The target is an SH3 domain-containing protein from Xanthomonadaceae.

Target sequence: MLATPVYETEVEAAYAGAINRPEPRPIAALRQGETVRVVDDAHGKDYWVCRVRKADGQTGWVPCLSLDFRAR

Starting antibody Fv, with VH and VL each numbered sequentially: VH: EVQLQQSGPELVKPGASVKISCKASGYTFTDYWMNWVKQSPEKSLEWIGEMDVDTGLITYNQNFKAKATLTVDQSSSTAYMQLKSLTSEDSAVYYCARQKPGWDSTPPQGMDVWGTGTTVTVSS VL: DIQMTQSPASLSASVGATVTITCRTSENVNNKLAWYQQRQGKSPQLLVYAASNLGDGVPSRFSGSGSGTQYSLKINSLQSEDVARYYCQHYRFTPLTFGGGTQLEIK

Backbone model:
């Protein structure tokens, strides 16, 4: 069972786990198989992050590969 | 009346393990994250970790990752923390404390309800 | 880890006085800051969250303020029941960290 941490901002999701930065605290988590919609994304040199929306309208940022993780 | 009732005091020898329980009542258990906090005899507070009891997401303080294991039993609305390989430095009062996740909180909340506390005394 | 420098470490004041406790953080915690009261022999209780919001049932003589790296808890009209230890705590980053505490006594 793999829960996905959700972050408040693009930058937090992009750099969670990064060395030399304070580790952002997640604002929420998604359970495996939870239905979300990708409503935005952002790319950088070393990251790809997605803004997701839950069925109840709440949004947050996750690494896009964390979503593709389930499909593989 | 929201309550977090913790298990009673523990007097144990070095090297032993203990498992502390935190039974929640008066609210929907899965709507909140559960934190664990250590209070030393010198009264300093250290965060041990947090669990989203709905999804099972756990984040540990790195200083406690080899010491503490957080688990839950959703059916009994009870959170647990096991402490292993106890030493005298683990003698403390341990608290559970609930916290609303950020998606459902505007503004984001603190730890609004704390457990009754569990005193662990490690003696040789 | 975010360092939380709380001051003073202890203070003594008369009933009716106004006191202020401060908390400096080593990084911007973006108002994700709480204050707790712990009376002798009791569990901590939430006073303030998100820097300035009072917890449920907290008397209005308590107030929180600040932003960025500097935060304050103010107690107006100090009462004898306010004898306790007070802690600030941030929740922007992991690990969550607490200030060292402030012991408040009545003169």

All structures and effects described here are predicted, and none rests on a binding measurement.

## Round 1: VH 101 and VL 91

The variant with VH P101N and VL Y91L is predicted to bind the target far worse than the starting design, the initial template. VL Tyr91 originally packs against target Arg25, while VH Pro101 grazes target Ile27. The variant has no reliable pose, so the loss cannot be traced to particular contacts.

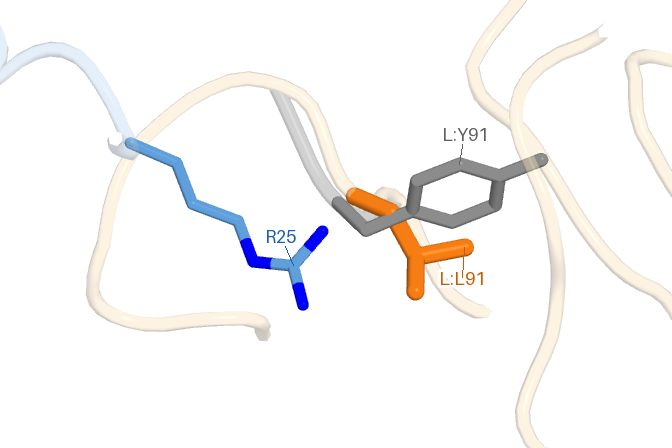
VL Y91L by target Arg25, with the variant overlaid on the earlier pose (old side chain gray, new orange, target blue). These views use one predicted model apiece and draw its polar contacts as dashes; the text follows the consensus of the predictions, so the two can differ.

## Round 2: VH 52 and 109, VL 27 and 55

Introduced together, VH D52L and Q109P with VL E27N and G55A are a predicted improvement for binding. VH Asp52 only skims target Ala29, whereas leucine packs against both Ala28 and Ala29, a nonpolar patch better suited to hydrocarbon than to carboxylate. VH Asp104 also gains a hydrogen bond to target Thr59. VL Asn27 loosens contact with target Pro22, and the other two positions make no lasting contact. The leucine is a plausible but unisolated cause, and all four replacements enter the template.

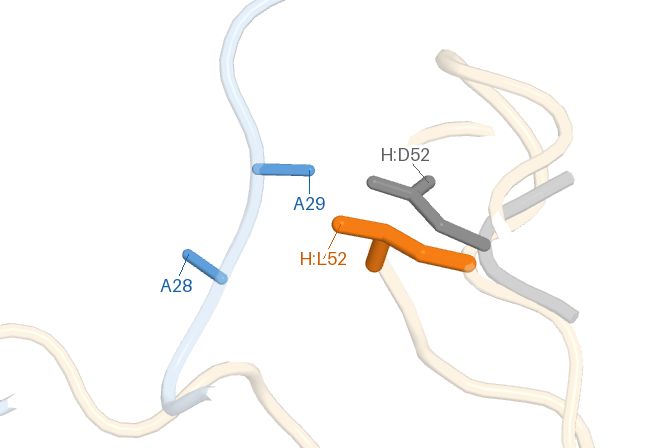
VH D52L beside target Ala28 and Ala29.

## Round 3: VH 102 and 103, VL 92 and 93

The mutant carrying VH G102I and W103V with VL R92L and F93Y is expected to bind less avidly than the template. VH Trp103 lies against target Val6, Ala28, Lys54, Gln58 and Thr59, but valine holds none of them. VH Ile102 packs on target Ile27 while trading glycine's backbone hydrogen bond there for one to Gln58. Both VL positions keep their contacts, which suggests that the cost lies in CDR-H3.

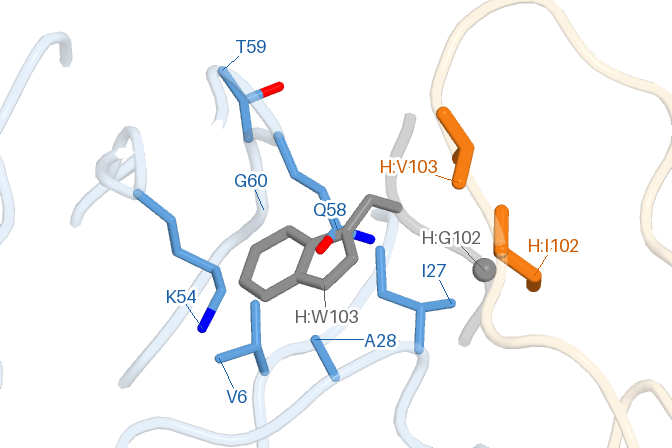
VH W103V and G102I amid target Val6, Ile27, Ala28, Lys54, Gln58 and Thr59.

## Round 4: VH 102

What VH G102A does to predicted binding is essentially nothing. Alanine preserves the backbone hydrogen bond to target Ile27 and adds packing against it. The methyl group fits without evident benefit, and the template keeps glycine.

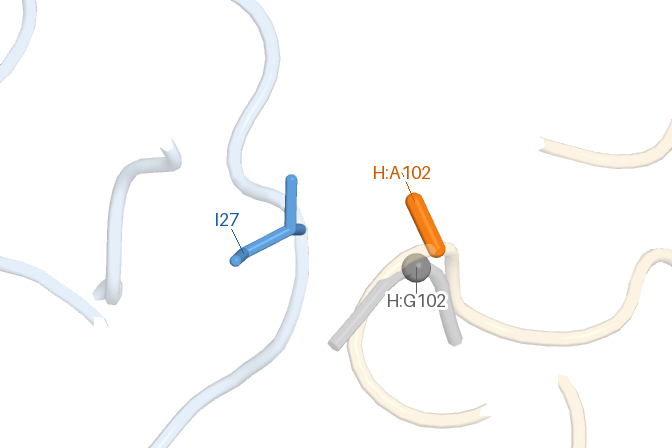
VH G102A next to target Ile27.

## Round 5: VH 103

The VH W103N variant is predicted to bind the target better, and becomes the template. Asparagine gives up the indole's broad contact, but still packs on target Gln58 and hydrogen-bonds to Thr59. Nearby, VH Asp104 gains a backbone hydrogen bond with Thr59, and VH Trp33 bonds to the backbone of target Ile27. A compact amide may let the loop settle against this polar strand while supplying a bond that a valine side chain cannot.

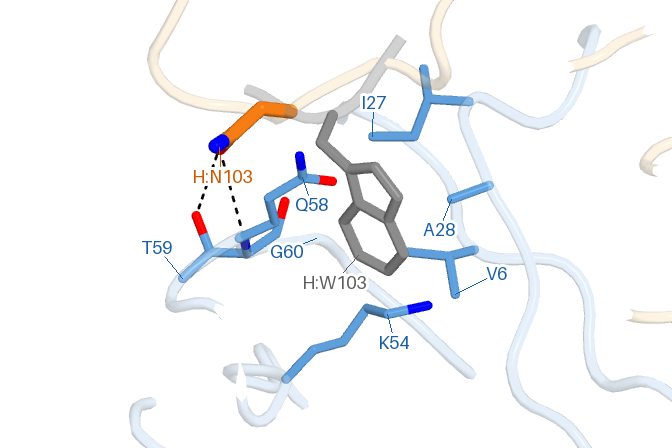
VH W103N with target Gln58, Thr59 and their neighbors.

## Round 6: VH 35 and 57, VL 91 and 93

In this binder, VH N35L and L57V with VL Y91R and F93V are a large predicted setback. VL Arg91 replaces a lightly touching tyrosine with a positive charge near target Arg25, a likely repulsion. Shortening VH Leu57 also forfeits packing on target Pro5, Pro26 and Ala29. Contacts at the other two positions change little.

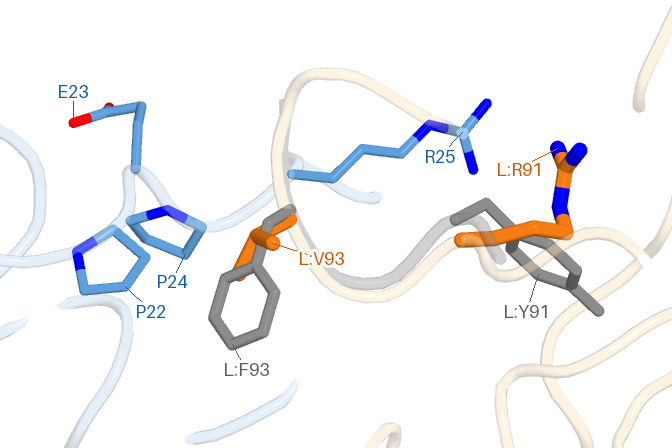
VL F93V and Y91R along target Pro22 to Arg25.

## Round 7: VH 54 and VL 92 to 94

The mutant combining VH D54K with VL R92Y, F93D and T94I is expected to bind much less avidly than the template. VH Lys54 cannot reproduce aspartate's salt bridge to target Arg31. VL Tyr92 loses the backbone hydrogen bond to target Arg25, and VL Asp93 lacks phenylalanine's packing on target Pro22 and Glu23. VL Ile94 retains its backbone bond to Glu23, but the other losses probably outweigh it.

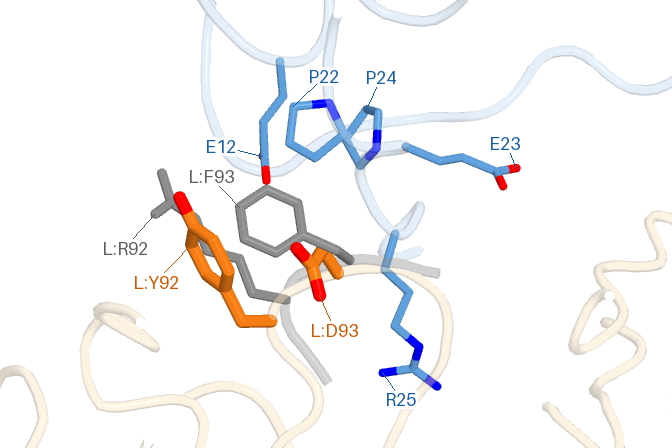
VL F93D and R92Y near target Glu12 and Pro22 to Arg25.

## Round 8: VH 99 and VL 96

The expected effect of VH Q99L with VL L96D on binding is negligible. VH Gln99 surrenders its hydrogen bond to target Arg25, while VL Asp96 adds a salt bridge where leucine only packed. VH Asn35 also bonds to this arginine. The exchanges may offset each other, and the template stands.

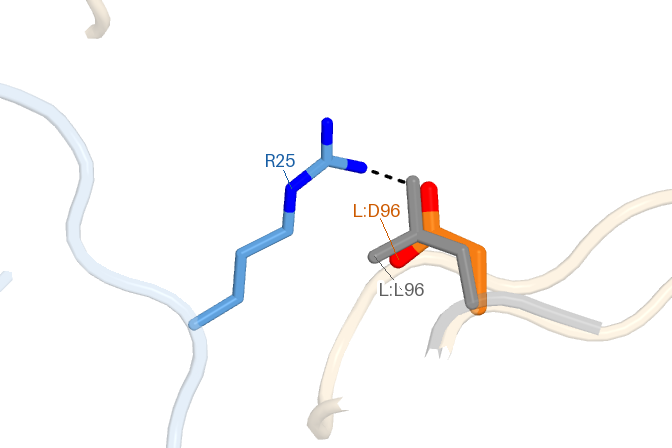
VL L96D beside target Arg25.

## Round 9: VH 33, 99 and 105, VL 93

The variant with VH W33Y, Q99D and S105L and VL F93I is predicted to bind far worse. In the template, VH Trp33 packs on target Pro26 and Ile27 and bonds to the latter's backbone. VH Gln99 and VL Phe93 hold target Arg25 and Pro22, respectively, while VH Ser105 is peripheral. No dependable pose emerges to show which change matters.

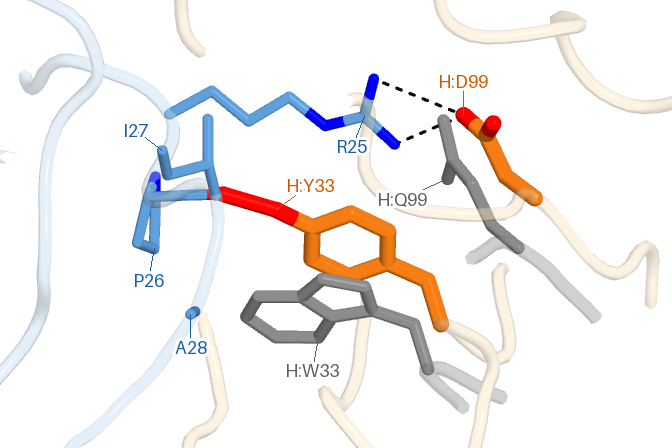
VH W33Y and Q99D with target Arg25 to Ala28.

## Round 10: VL 32 and 93

VL K32R with F93Y is predicted to be neutral for binding. Arginine keeps lysine's salt bridges to target Glu8 and Glu12, and tyrosine packs on target Pro22 and Glu23 as phenylalanine does. Charge and ring are conserved, and an extra bridge from VL Arg92 to Glu12 brings no clear gain. The template is unchanged.

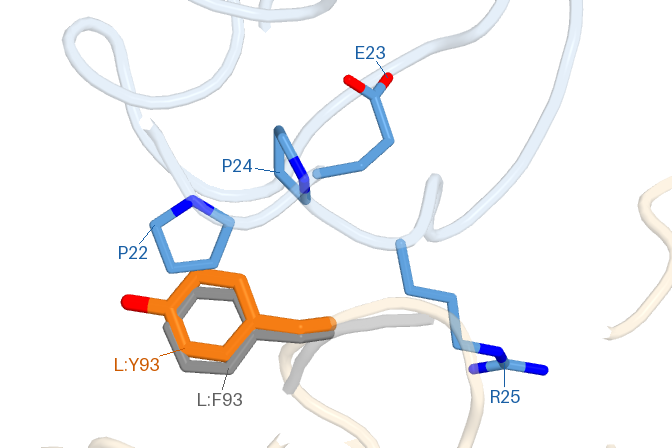
VL F93Y against target Pro22 to Arg25.

## Round 11: VH 52, 54, 57 and 102

The VH L52I, D54Q, L57Y and G102F mutant is expected to bind about as avidly as the template. VH Ile52 still covers target Ala28 and Ala29, VH Tyr57 exchanges target Pro26 for Ala3, and VH Phe102 packs on target Arg25 and Ile27. Hydrogen bonds to the Ile27 backbone disappear, as does the VH Asp54 salt bridge to target Arg31. New packing may compensate, but nothing is carried forward.

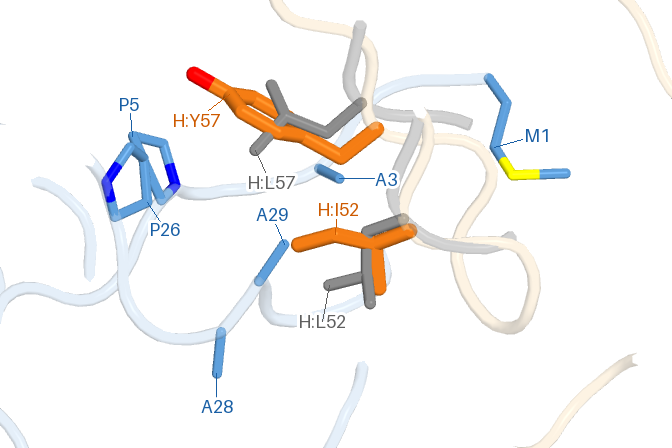
VH L57Y and L52I near target Ala3, Pro5, Pro26, Ala28 and Ala29.

## Round 12: VH 103 and 104

What VH N103T with D104S does to predicted binding is reduce it sharply. In the template, VH Asp104 forms a salt bridge with target Arg51 and hydrogen bonds with Thr59 and Trp61, while VH Asn103 also bonds to Thr59. Neither replacement keeps a stable contact. The short hydroxyl side chains apparently cannot sustain this network.

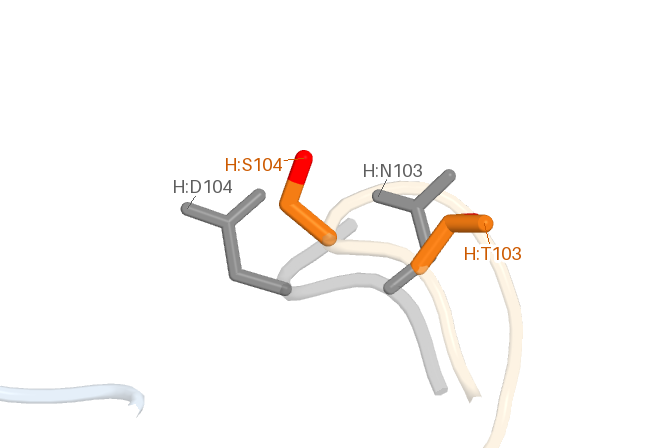
VH D104S and N103T, with the old binder overlaid on the new pose and no target residue near enough to draw.

## Round 13: VH 55

The VH T55D variant is predicted to bind the target far worse than the template. Threonine packs on target Ala29. Aspartate does too and reaches target Arg31, but forms no salt bridge and sits near Glu34. Repulsion between the carboxylates is a reasonable explanation.

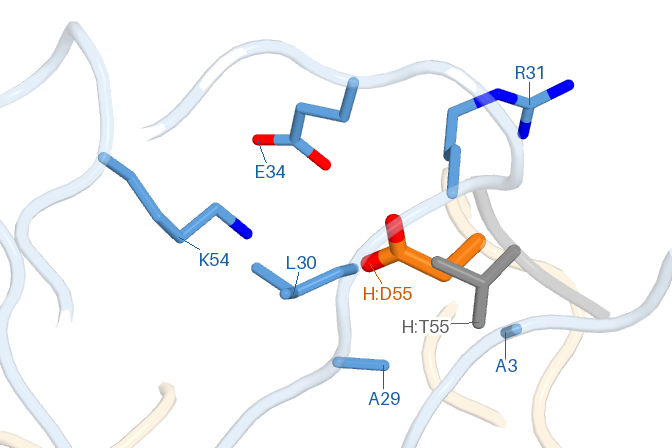
VH T55D among target Ala29, Arg31 and Glu34.

## Round 14: VH 106 and 108

Introduced into this binder, VH T106D with P108T is a predicted improvement, and both join the template. Neither original residue holds the target, and of the new pair only VH Thr108 brushes it, at Glu8, Arg25 and Ile27. VH Trp33 gains packing on target Ala28, while VL Lys32 loses its bridge to target Glu12. These contacts do not readily explain the gain, which may reflect loop conformation.

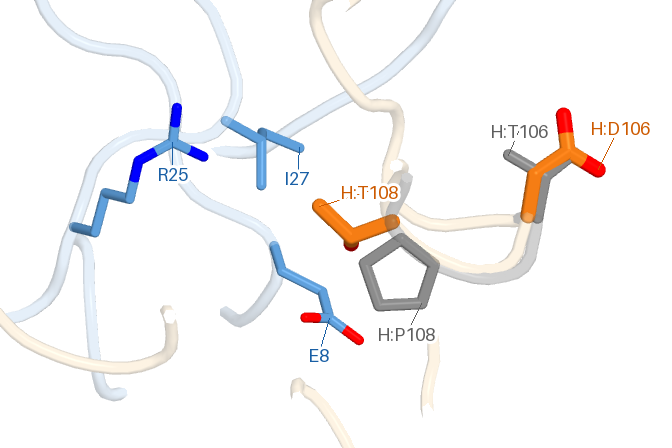
VH P108T and T106D with target Glu8, Arg25 and Ile27.

## Round 15: VH 52 and 101, VL 93 and 94

The mutant with VH L52Y and P101A and VL F93K and T94V is expected to bind far less avidly than the template. VH Tyr52 keeps leucine's packing and adds a hydrogen bond to target Lys54, while VH Ala101 touches as lightly as proline. However, VL Lys93 loses the packing on target Pro22 and Glu23, and the backbone bonds from VL 92 and 94 to Arg25 and Glu23 vanish. A loosened CDR-L3 probably contributes, as may VH Asp31 and Asp54 approaching acidic target residues.

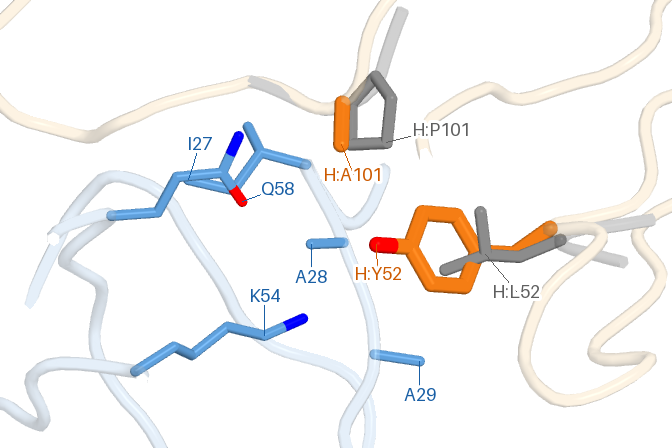
VH L52Y and P101A near target Ile27, Ala28, Ala29, Lys54 and Gln58.

## Round 16: VH 50 and 55

The effect of VH E50Q with T55F is a steep fall in predicted binding. Glutamine reduces the VH Glu50 salt bridge with target Arg25 to a hydrogen bond. Phenylalanine extends threonine's contacts to target Ala3 and Leu30, but VH Trp33 loses its hold on target Ile27 and Ala28. Lost charge, added bulk or both could be responsible.

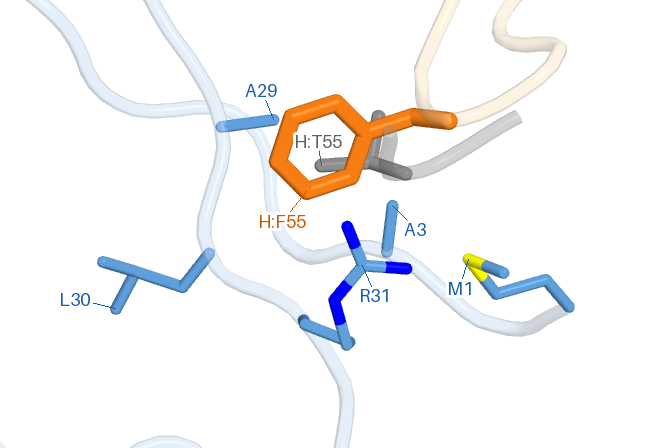
VH T55F against target Ala3, Ala29, Leu30 and Arg31.

## What the predictions favor

The best design is the round 14 template, predicted to bind far better than the start. It carries VH D52L, W103N, T106D, P108T and Q109P, and VL E27N and G55A.

Final sequence: VH: EVQLQQSGPELVKPGASVKISCKASGYTFTDYWMNWVKQSPEKSLEWIGEMLVDTGLITYNQNFKAKATLTVDQSSSTAYMQLKSLTSEDSAVYYCARQKPGNDSDPTPGMDVWGTGTTVTVSS VL: DIQMTQSPASLSASVGATVTITCRTSNNVNNKLAWYQQRQGKSPQLLVYAASNLADGVPSRFSGSGSGTQYSLKINSLQSEDVARYYCQHYRFTPLTFGGGTQLEIK

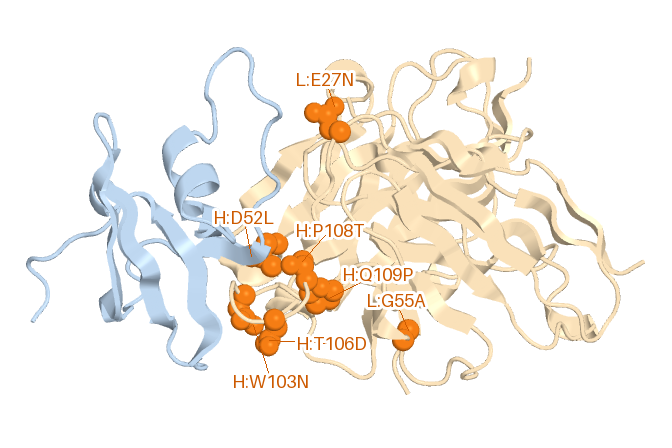
The final complex, with the target pale blue, the binder pale orange and changed side chains as orange spheres.

The predictions favor surrounding target Arg25 with acidic and hydrogen-bonding partners, here VH Glu50 and Gln99. The target's Pro26 to Ala29 stretch suits nonpolar packing from VH Trp33, an aliphatic residue at VH 52, and leucine or tyrosine at VH 57. The polar site around target Arg51, Thr59 and Trp61 favors VH Asp104, with asparagine preceding it. CDR-L3 does best with an aromatic ring at VL 93 over target Pro22 and intact backbone bonds from VL 92 and 94, while a basic residue at VL 32 complements target Glu8.

The clearest thing to avoid is aspartate at VH 55, near target Glu34. Positive charge beside target Arg25, charged residues at VL 93 and small hydroxyl side chains at VH 103 and 104 also look unfavorable, although each appears only in combination with other replacements.